# Side-chain variants of a minibinder against phosphoenolpyruvate guanylyltransferase

The starting design is a 78-residue minibinder that lays a five-stranded sheet against helices and loops of phosphoenolpyruvate guanylyltransferase from Streptomyces coelicolor.

Target sequence: MQWTLVVPVKALARAKSRLSDTADDGLRPGLALAFAQDTVAAALACPAVADVAVVTDDARAGRELAALGAGVVADEPGGGLNAALAHGAAVVRAARPESPVAALNADLPALRPAELARVLAAATQFPRAFLPDAAGIGTTLLTVAPGQELAPAFGADSRARHRASGAVELRLDAVDSVRQDVDTGGDLRSALALGVGPRTAAVAARLLIAGQ

Starting binder: MKIKLLESILIEEYIDDDGKKIVSIPGKFRDEDGNEFYAIFAFEVDPDDNDPSKTGLLLAYDADDGRYYLLSEKVELV

Co-folded model of the target and the binder:
Amino acid sequence: MQWTLVVPVKALARAKSRLSDTADDGLRPGLALAFAQDTVAAALACPAVADVAVVTDDARAGRELAALGAGVVADEPGGGLNAALAHGAAVVRAARPESPVAALNADLPALRPAELARVLAAATQFPRAFLPDAAGIGTTLLTVAPGQELAPAFGADSRARHRASGAVELRLDAVDSVRQDVDTGGDLRSALALGVGPRTAAVAARLLIAGQ
Amino acid sequence: MKIKLLESILIEEYIDDDGKKIVSIPGKFRDEDGNEFYAIFAFEVDPDDNDPSKTGLLLAYDADDGRYYLLSEKVELV
């Protein structure tokens, strides 16, 4: 089964404001972009993934992620995360109506293609399914079979909200790279313990020293 | 942990919002056991310190999976 992924990337200038208490405006946009680049590169390397569509209104993010081979869907400026995901899903469905669709977070710098493939394989059993994040309160991935509405409810407490919406919670072992999103310095250290891609590594070293 | 720098093509500098100068060195290093490896070593510059050794953190590259791992935050470049 060949999945189409929808990956939302919001404006880099405002991204990851919680990640670094001391990291300045110079590091945050580059780090957010590095996370997205490593996430999208890993997703594109996943054998179960046919296409990745990045939904963004950020010109730099669009150019850099397209250079990796992702499609780019224009986002409405000022729209919310879930509106961007719903729009991206509609666009990819128009192009590939028989393809299953997954919304995936852009901040998974440790994402491994083989672990993503195992999650997507498990998700094929259900009309709608989701994977909780490493913290156990959020969501990193939401899947829908062809013909099912994505109906995304990402954001605060999204694990509970996706469960309440009827999506089945996937319970898999050894898929930590698909769960470890990065919102804090502690998350970054956890991702580094799993092994991060080269774009993240190039920026993360400076961020970690700066936060000392 | 102590390491020596064997090679680097590019040494990068960054000045943060507080004016701290941070240097990162992607390169090839050697540890005290003689093992050679690729990594990124990063440290904060002490402007009043003439000591050639630097203490910082090391992101080690694993050639088998193509990934970087935080190996240690207390590494001395000698």

Binder residues Ile22, Ile40, Ala42, Leu57 and Leu59 cover the target helix running through Ala201, Ala205 and Ile209. The binder's fifth strand, carrying Arg67 to Leu70, follows the target from Leu192 to Pro198. Around the rim, binder Glu12, Asp65 and Glu73 form salt bridges with target Arg206, Arg112 and Arg189, respectively.

All structures and changes in binding described here come from computation, not experiment. Each step is made from the best design so far and compared with it.

## Step 1: L59I and E73S

L59I with E73S leaves predicted affinity about the same, and neither is kept. Binder Ile59 still meets target Leu192 and Ala205, trading Ala201 for Ala204. Ser73, in a binder loop, gives up the salt bridge to target Arg189, which suggests that this pairing is dispensable.

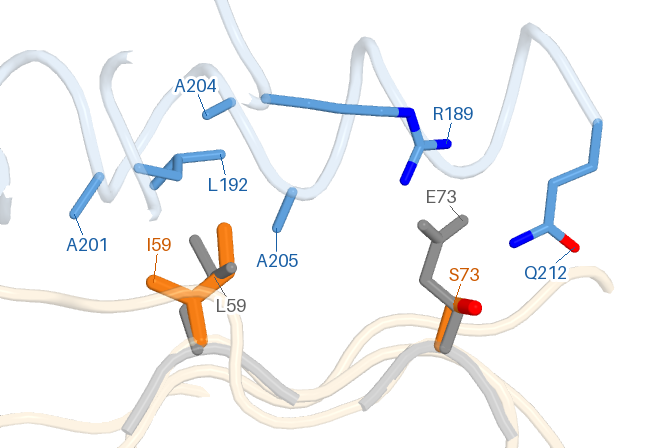
L59I and E73S beside target Arg189, Leu192 and Ala205, with old side chains gray, new ones orange and target residues blue. The close-ups each come from a single predicted structure, whose polar contacts are dashed; a bond that most other predictions lack is treated as absent in the text.

## Step 2: P26Y

Predicted affinity rises slightly with P26Y, which is carried forward. Neither residue at this second-strand position holds a lasting contact with the target, so the contacts do not explain the gain. Tyrosine may simply suit a strand better, since proline lacks a backbone NH.

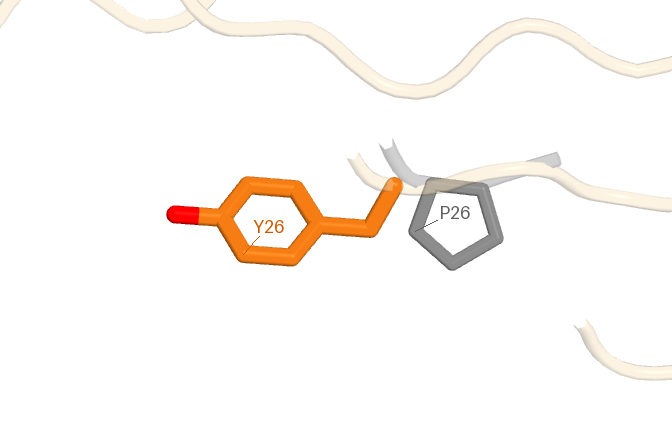
P26Y, with no target residue near enough to draw.

## Step 3: F43Y

F43Y makes no real difference to predicted affinity and is set aside. Either ring on the binder's third strand only grazes target Ile209, and the added hydroxyl finds no target partner.

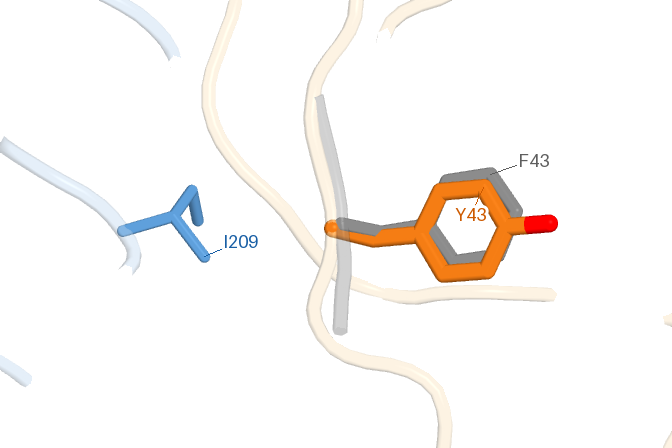
F43Y next to target Ile209.

## Step 4: R67M and Y68Q

With R67M and Y68Q, predicted affinity falls sharply, and both are dropped. Binder Arg67 had hydrogen-bonded to the backbone of target Ala110, Leu111 and Gly195, while Tyr68 rested on target Pro198 and Ala201. Methionine cannot donate those bonds, and glutamine has no ring. Either loss could matter, but the variant cannot be placed reliably on the target, so its contacts are unknown.

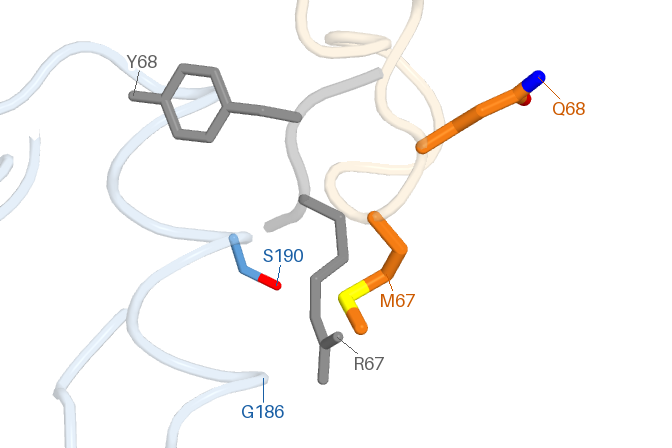
R67M and Y68Q, with the old binder overlaid on the new pose near target Gly186 and Ser190.

## Step 5: E44I and L57V

E44I and L57V together raise predicted affinity and join the best design so far. On the binder's third strand, Glu44 only brushed target Ile209, whereas Ile44 sits against it. On the fourth, Val57 lets go of target Ala205 but holds Leu208 and Ile209. Binder Ala42 also reaches target Ile209, and binder Leu70 reaches Leu208. Better nonpolar cover for this end of the helix is a likely reason, though the two mutations cannot be credited separately.

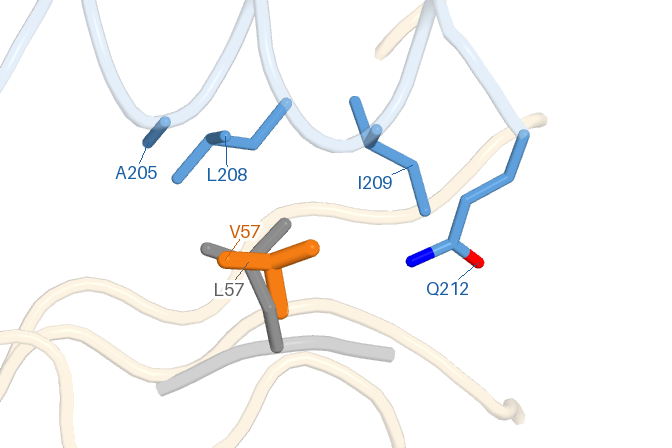
L57V among target Ala205, Leu208, Ile209 and Gln212.

## Step 6: Y68W

Predicted affinity holds level with Y68W, so tyrosine stays. Binder Trp68 keeps the backbone hydrogen bond with target Val196 and lies on Pro198 and Ala201 as before. The larger ring appears to do the same job.

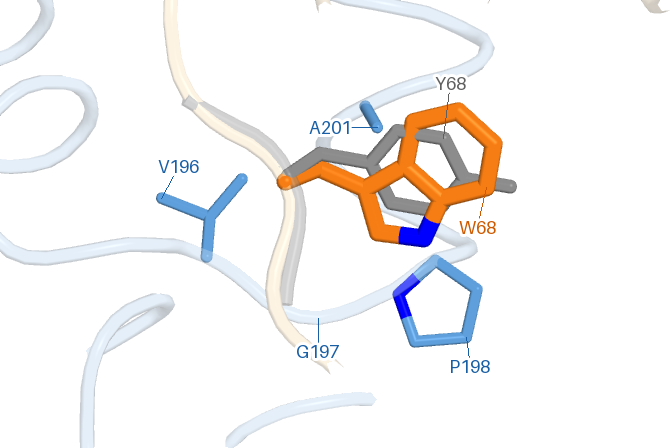
Y68W against target Val196, Gly197, Pro198 and Ala201.

## Step 7: D18K, K20R, F43Y and V45D

The combination D18K, K20R, F43Y and V45D brings a slight rise in predicted affinity, and all four are kept. On the binder's second strand, Lys20 hardly reached target Ala210, while Arg20 hydrogen-bonds to its backbone. Binder loop positions 18 and 45 have no stable target contact, and Tyr43, neutral alone in step 3, still only skims target Ile209. The arginine bond is a plausible cause but is not tested separately.

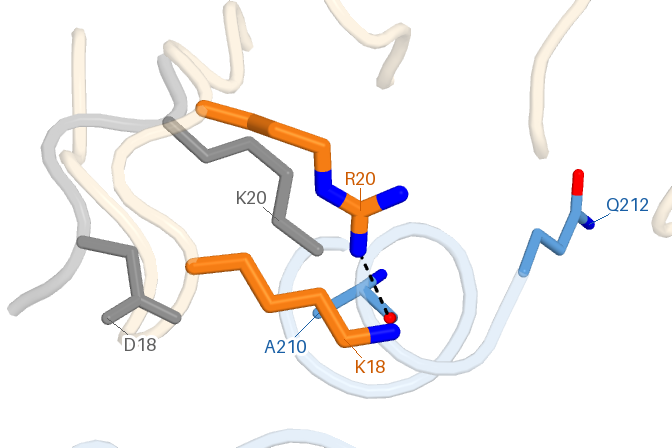
K20R and D18K with target Ala210 and Gln212.

## Step 8: Y14D and K74N

Y14D and K74N leave predicted affinity essentially unchanged and are not adopted. Tyr14, on the binder's first strand, hydrogen-bonded to target Asp24 and touched Leu27 and Arg206. Asp14 instead forms a salt bridge with target Arg206 while binder Glu12 loses its own, so the changes may cancel. Binder position 74 makes no lasting contact either way.

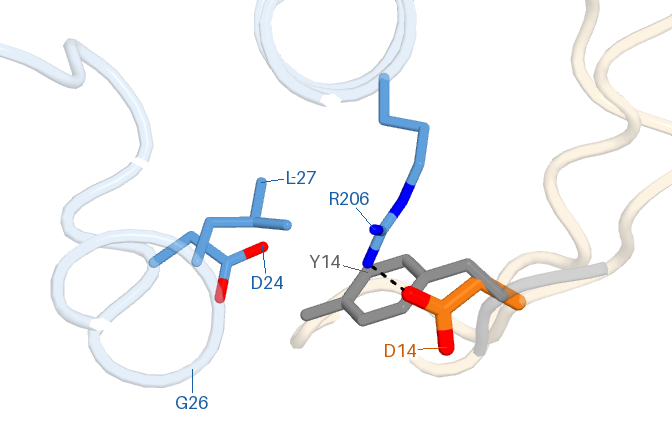
Y14D near target Asp24, Leu27 and Arg206.

## Step 9: D16R, Y26S, I44E and L59W

Predicted affinity falls steeply with D16R, Y26S, I44E and L59W, and the set is discarded. Binder Glu44 gives up the close fit against target Ile209, and Trp59 puts a bulky ring in the central patch, meeting target Ala204 instead of Ala205. Binder Ser26 loses a glancing contact with target Ala202, and Arg16 lies against target Ala210 where the aspartate was near Asp24. Disruption of the nonpolar center seems likely, but no mutation can be singled out.

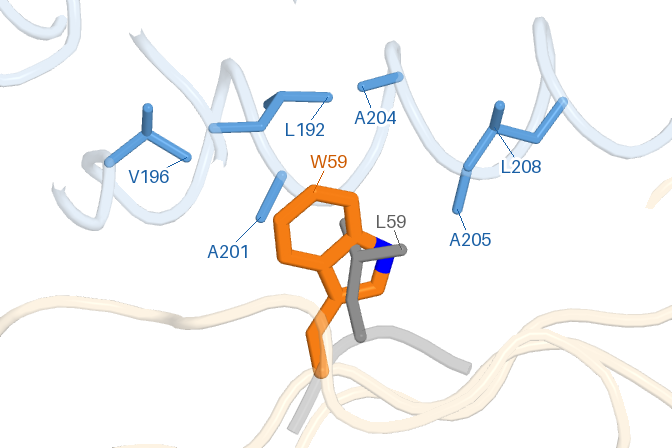
L59W among target Leu192, Ala201, Ala204 and Ala205.

## Step 10: Y69M

Y69M has little effect on predicted affinity and is not kept. Binder Tyr69 hydrogen-bonded to target Arg112 and lay along Ala193 to Gly195, a stretch that methionine only brushes. Binder Arg67 also loses its bonds to target Ala110 and Gly195. The contacts do not readily explain why this costs so little.

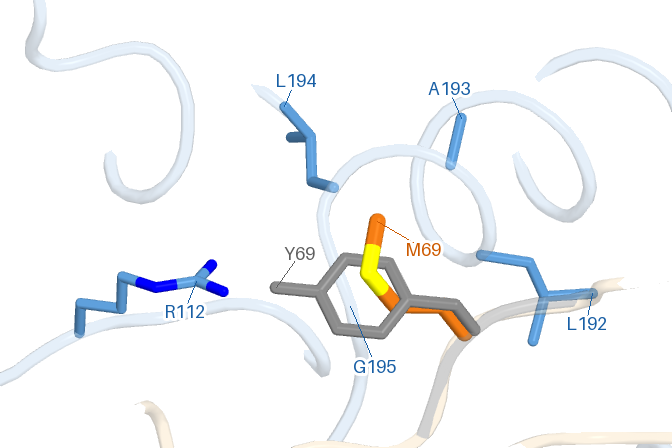
Y69M beside target Arg112 and Leu192 to Gly195.

## Step 11: D17Y

With D17Y, predicted affinity stays about where it was, and aspartate remains. The mutation removes a negative charge from a binder loop beside target Asp24 and adds contact with Thr22, but loses a hydrogen bond to the backbone of target Asp25. The bond from the binder's backbone to Asp24 survives, and the trade appears even.

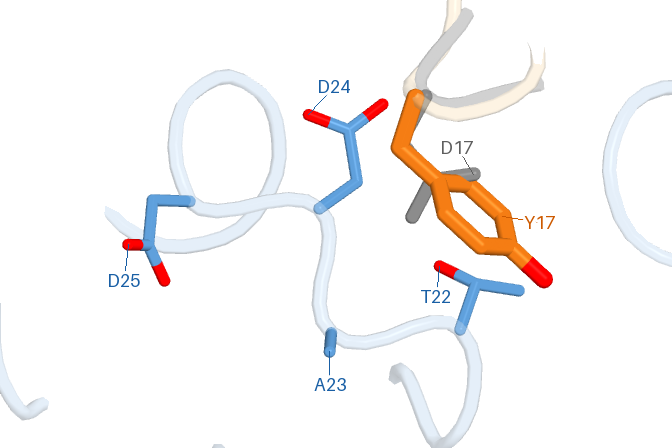
D17Y alongside target Thr22 to Asp25.

## Step 12: Y14E

Y14E produces no appreciable shift in predicted affinity and is left out. Like aspartate in step 8, binder Glu14 exchanges the contacts with target Asp24 and Leu27 for a salt bridge to Arg206. This position seems equally well served by tyrosine or an acid.

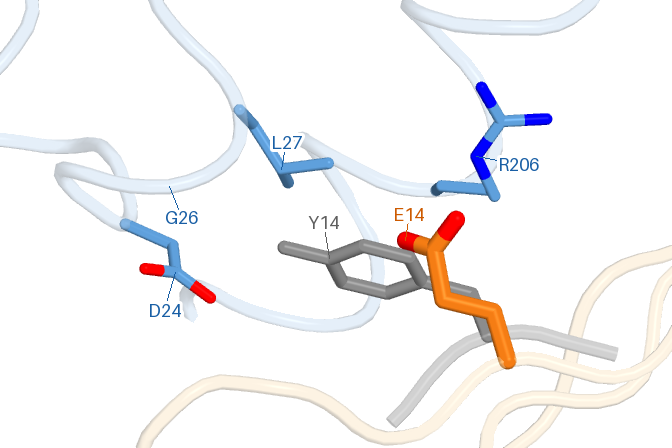
Y14E near target Asp24, Leu27 and Arg206.

## Step 13: D16R and R67L

D16R with R67L lowers predicted affinity, and neither is retained. Binder Leu67 still rests on target Arg112, Gly195 and Val196, but cannot make arginine's hydrogen bonds to the target backbone. Binder Arg16 again meets target Ala210, and the links from binder Glu12 to target Arg206 and from binder Tyr14 to target Asp24 disappear. Either site could account for the fall.

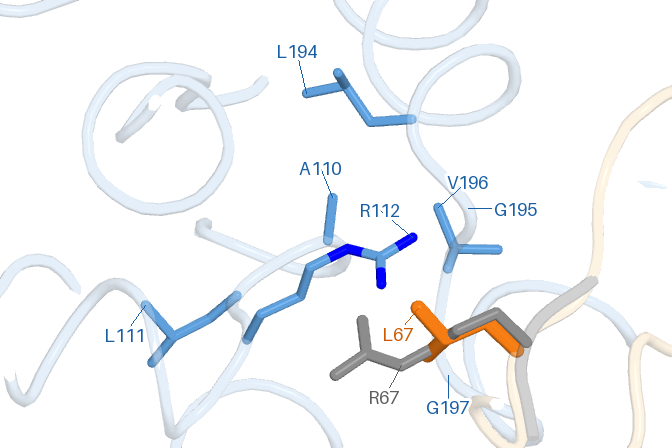
R67L with target Ala110 to Arg112 and Leu194 to Gly197.

## Step 14: Y14R, D17K, S24Q and V57S

Predicted affinity falls under Y14R, D17K, S24Q and V57S, so none is carried forward. Binder Arg14 brings a positive charge next to target Arg206, and Ser57 swaps nonpolar contact with target Leu208 and Ile209 for a hydrogen bond to the Ala205 backbone. Binder Lys17 bonds to the target backbone at Asp21, and binder Gln24 does so at Ala202 and Arg206. These new bonds apparently cannot offset the repulsion and lost packing.

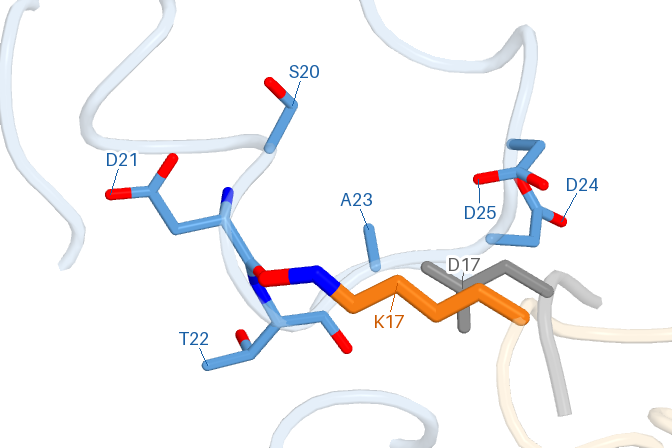
D17K beside target Ser20 to Asp25.

## Step 15: E12W, D17N, A42F and R67L

E12W, D17N, A42F and R67L give a fall in predicted affinity and are dropped. Binder Trp12 meets target Ala202 in place of the salt bridge to Arg206, Asn17 shifts to target Ala23, and Phe42 adds contact with target Leu208. Binder Leu67 again lacks the bonds to the target backbone. That loss, shared with step 13, is a reasonable suspect.

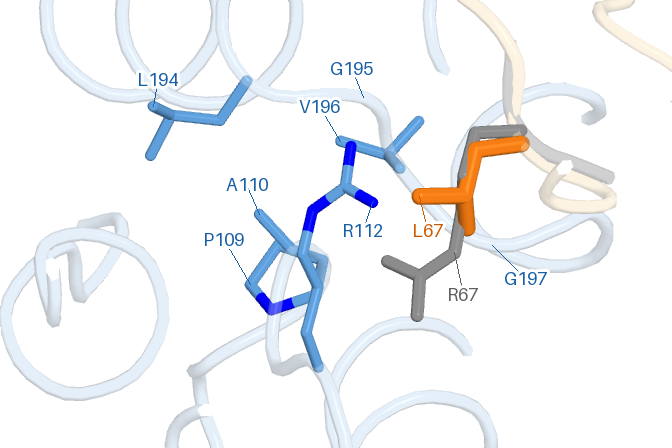
R67L near target Pro109, Ala110, Arg112 and Gly195.

## Step 16: A42I, L59F, Y68S and L70F

A large fall in predicted affinity follows A42I, L59F, Y68S and L70F, and all are rejected. Binder Ser68 keeps the backbone bond with target Val196 but no longer covers Pro198 or Ala201. Binder Phe59 also leaves target Ala201, reaching Leu208, while Ile42 loses target Ile209 and Phe70 keeps leucine's partners. The missing ring, crowding by three larger side chains, or both may be responsible.

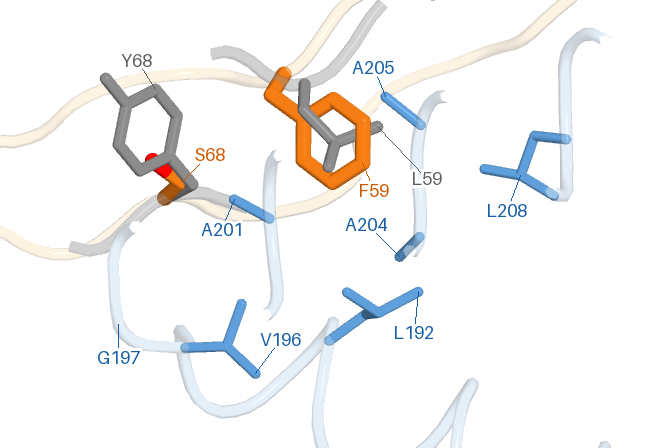
L59F and Y68S with target Leu192, Val196, Ala201 and Leu208.

## Step 17: D17L, I44L, R67W and L70M

Predicted affinity falls with D17L, I44L, R67W and L70M, leaving the best design so far unchanged. Binder Leu17, Leu44 and Met70 keep their main partners, and Met70 adds a backbone hydrogen bond with target Leu192. Binder Trp67 spreads over target Ala110 to Arg112 and Gly195 to Gly197 without arginine's hydrogen bonds. Broader contact may be a poor substitute for them, although the other mutations could contribute.

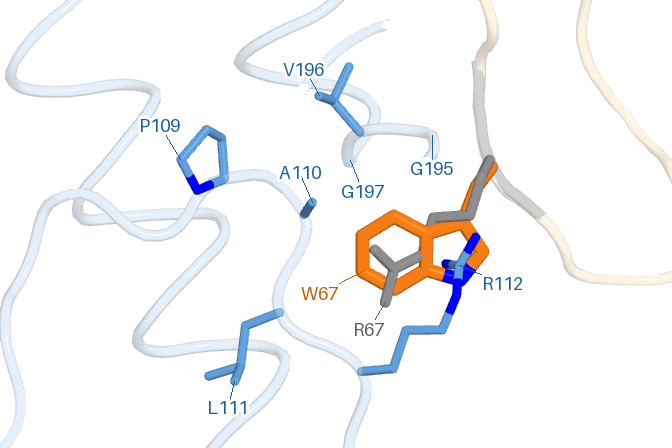
R67W against target Pro109 to Arg112 and Gly195 to Gly197.

## Step 18: L10A and D16A

L10A and D16A barely move predicted affinity and are not kept. On the binder's first strand, position 10 has no lasting target contact, and Ala16 removes a negative charge near target Asp24. Any relief may be offset as binder Tyr14 loses its hold on that same residue.

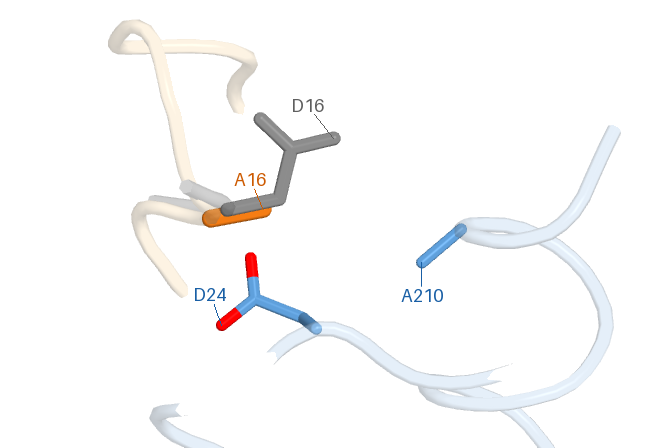
D16A with target Asp24 and Ala210.

## The final design

The best design overall is the one from step 7, carrying D18K, K20R, P26Y, F43Y, E44I, V45D and L57V. Its predicted affinity is far higher than that of the start, and its interface is modelled with confidence.

Final binder: MKIKLLESILIEEYIDDKGRKIVSIYGKFRDEDGNEFYAIFAYIDDPDDNDPSKTGVLLAYDADDGRYYLLSEKVELV

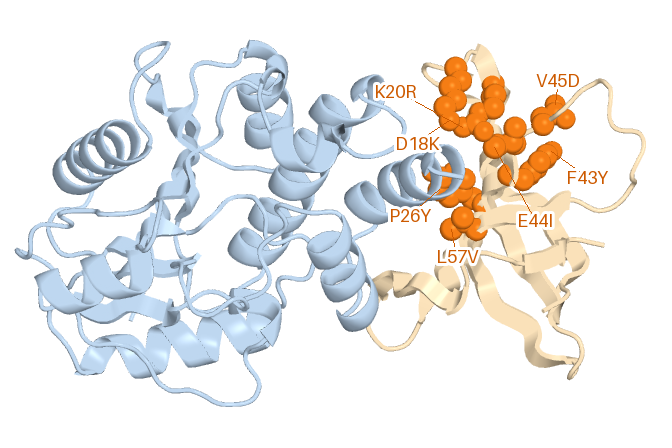
The final complex, with the target pale blue, the binder pale orange and side chains that differ from the start as orange spheres.

## What this target wants from a binder

The predictions favor a sheet of small and medium nonpolar side chains over target Leu192 and the helix from Ala201 to Ile209. Binder Ile22, Ile40, Ala42, Ile44, Val57, Leu59 and Leu70 supply it, and the clearest gain comes with fuller cover of target Leu208 and Ile209.

On the fifth strand, they favor arginine at binder position 67, bonding to the backbone of two target loops, and an aromatic ring at 68 over target Pro198 and Ala201. Every variant lacking either fares worse, though always with other mutations present.

The rim is more forgiving. Binder position 14 accepts tyrosine or an acid, and 17, 69 and 73 tolerate substitution, while arginine at 20 and tyrosine in place of proline at 26 accompany small gains.

Judging from combined mutations, the predictions argue against aromatic bulk at binder positions 42 and 59, polar side chains at 44 and 57, and arginine at 14 or 16. Extra hydrogen bonds elsewhere do not appear to compensate for a disturbed nonpolar center.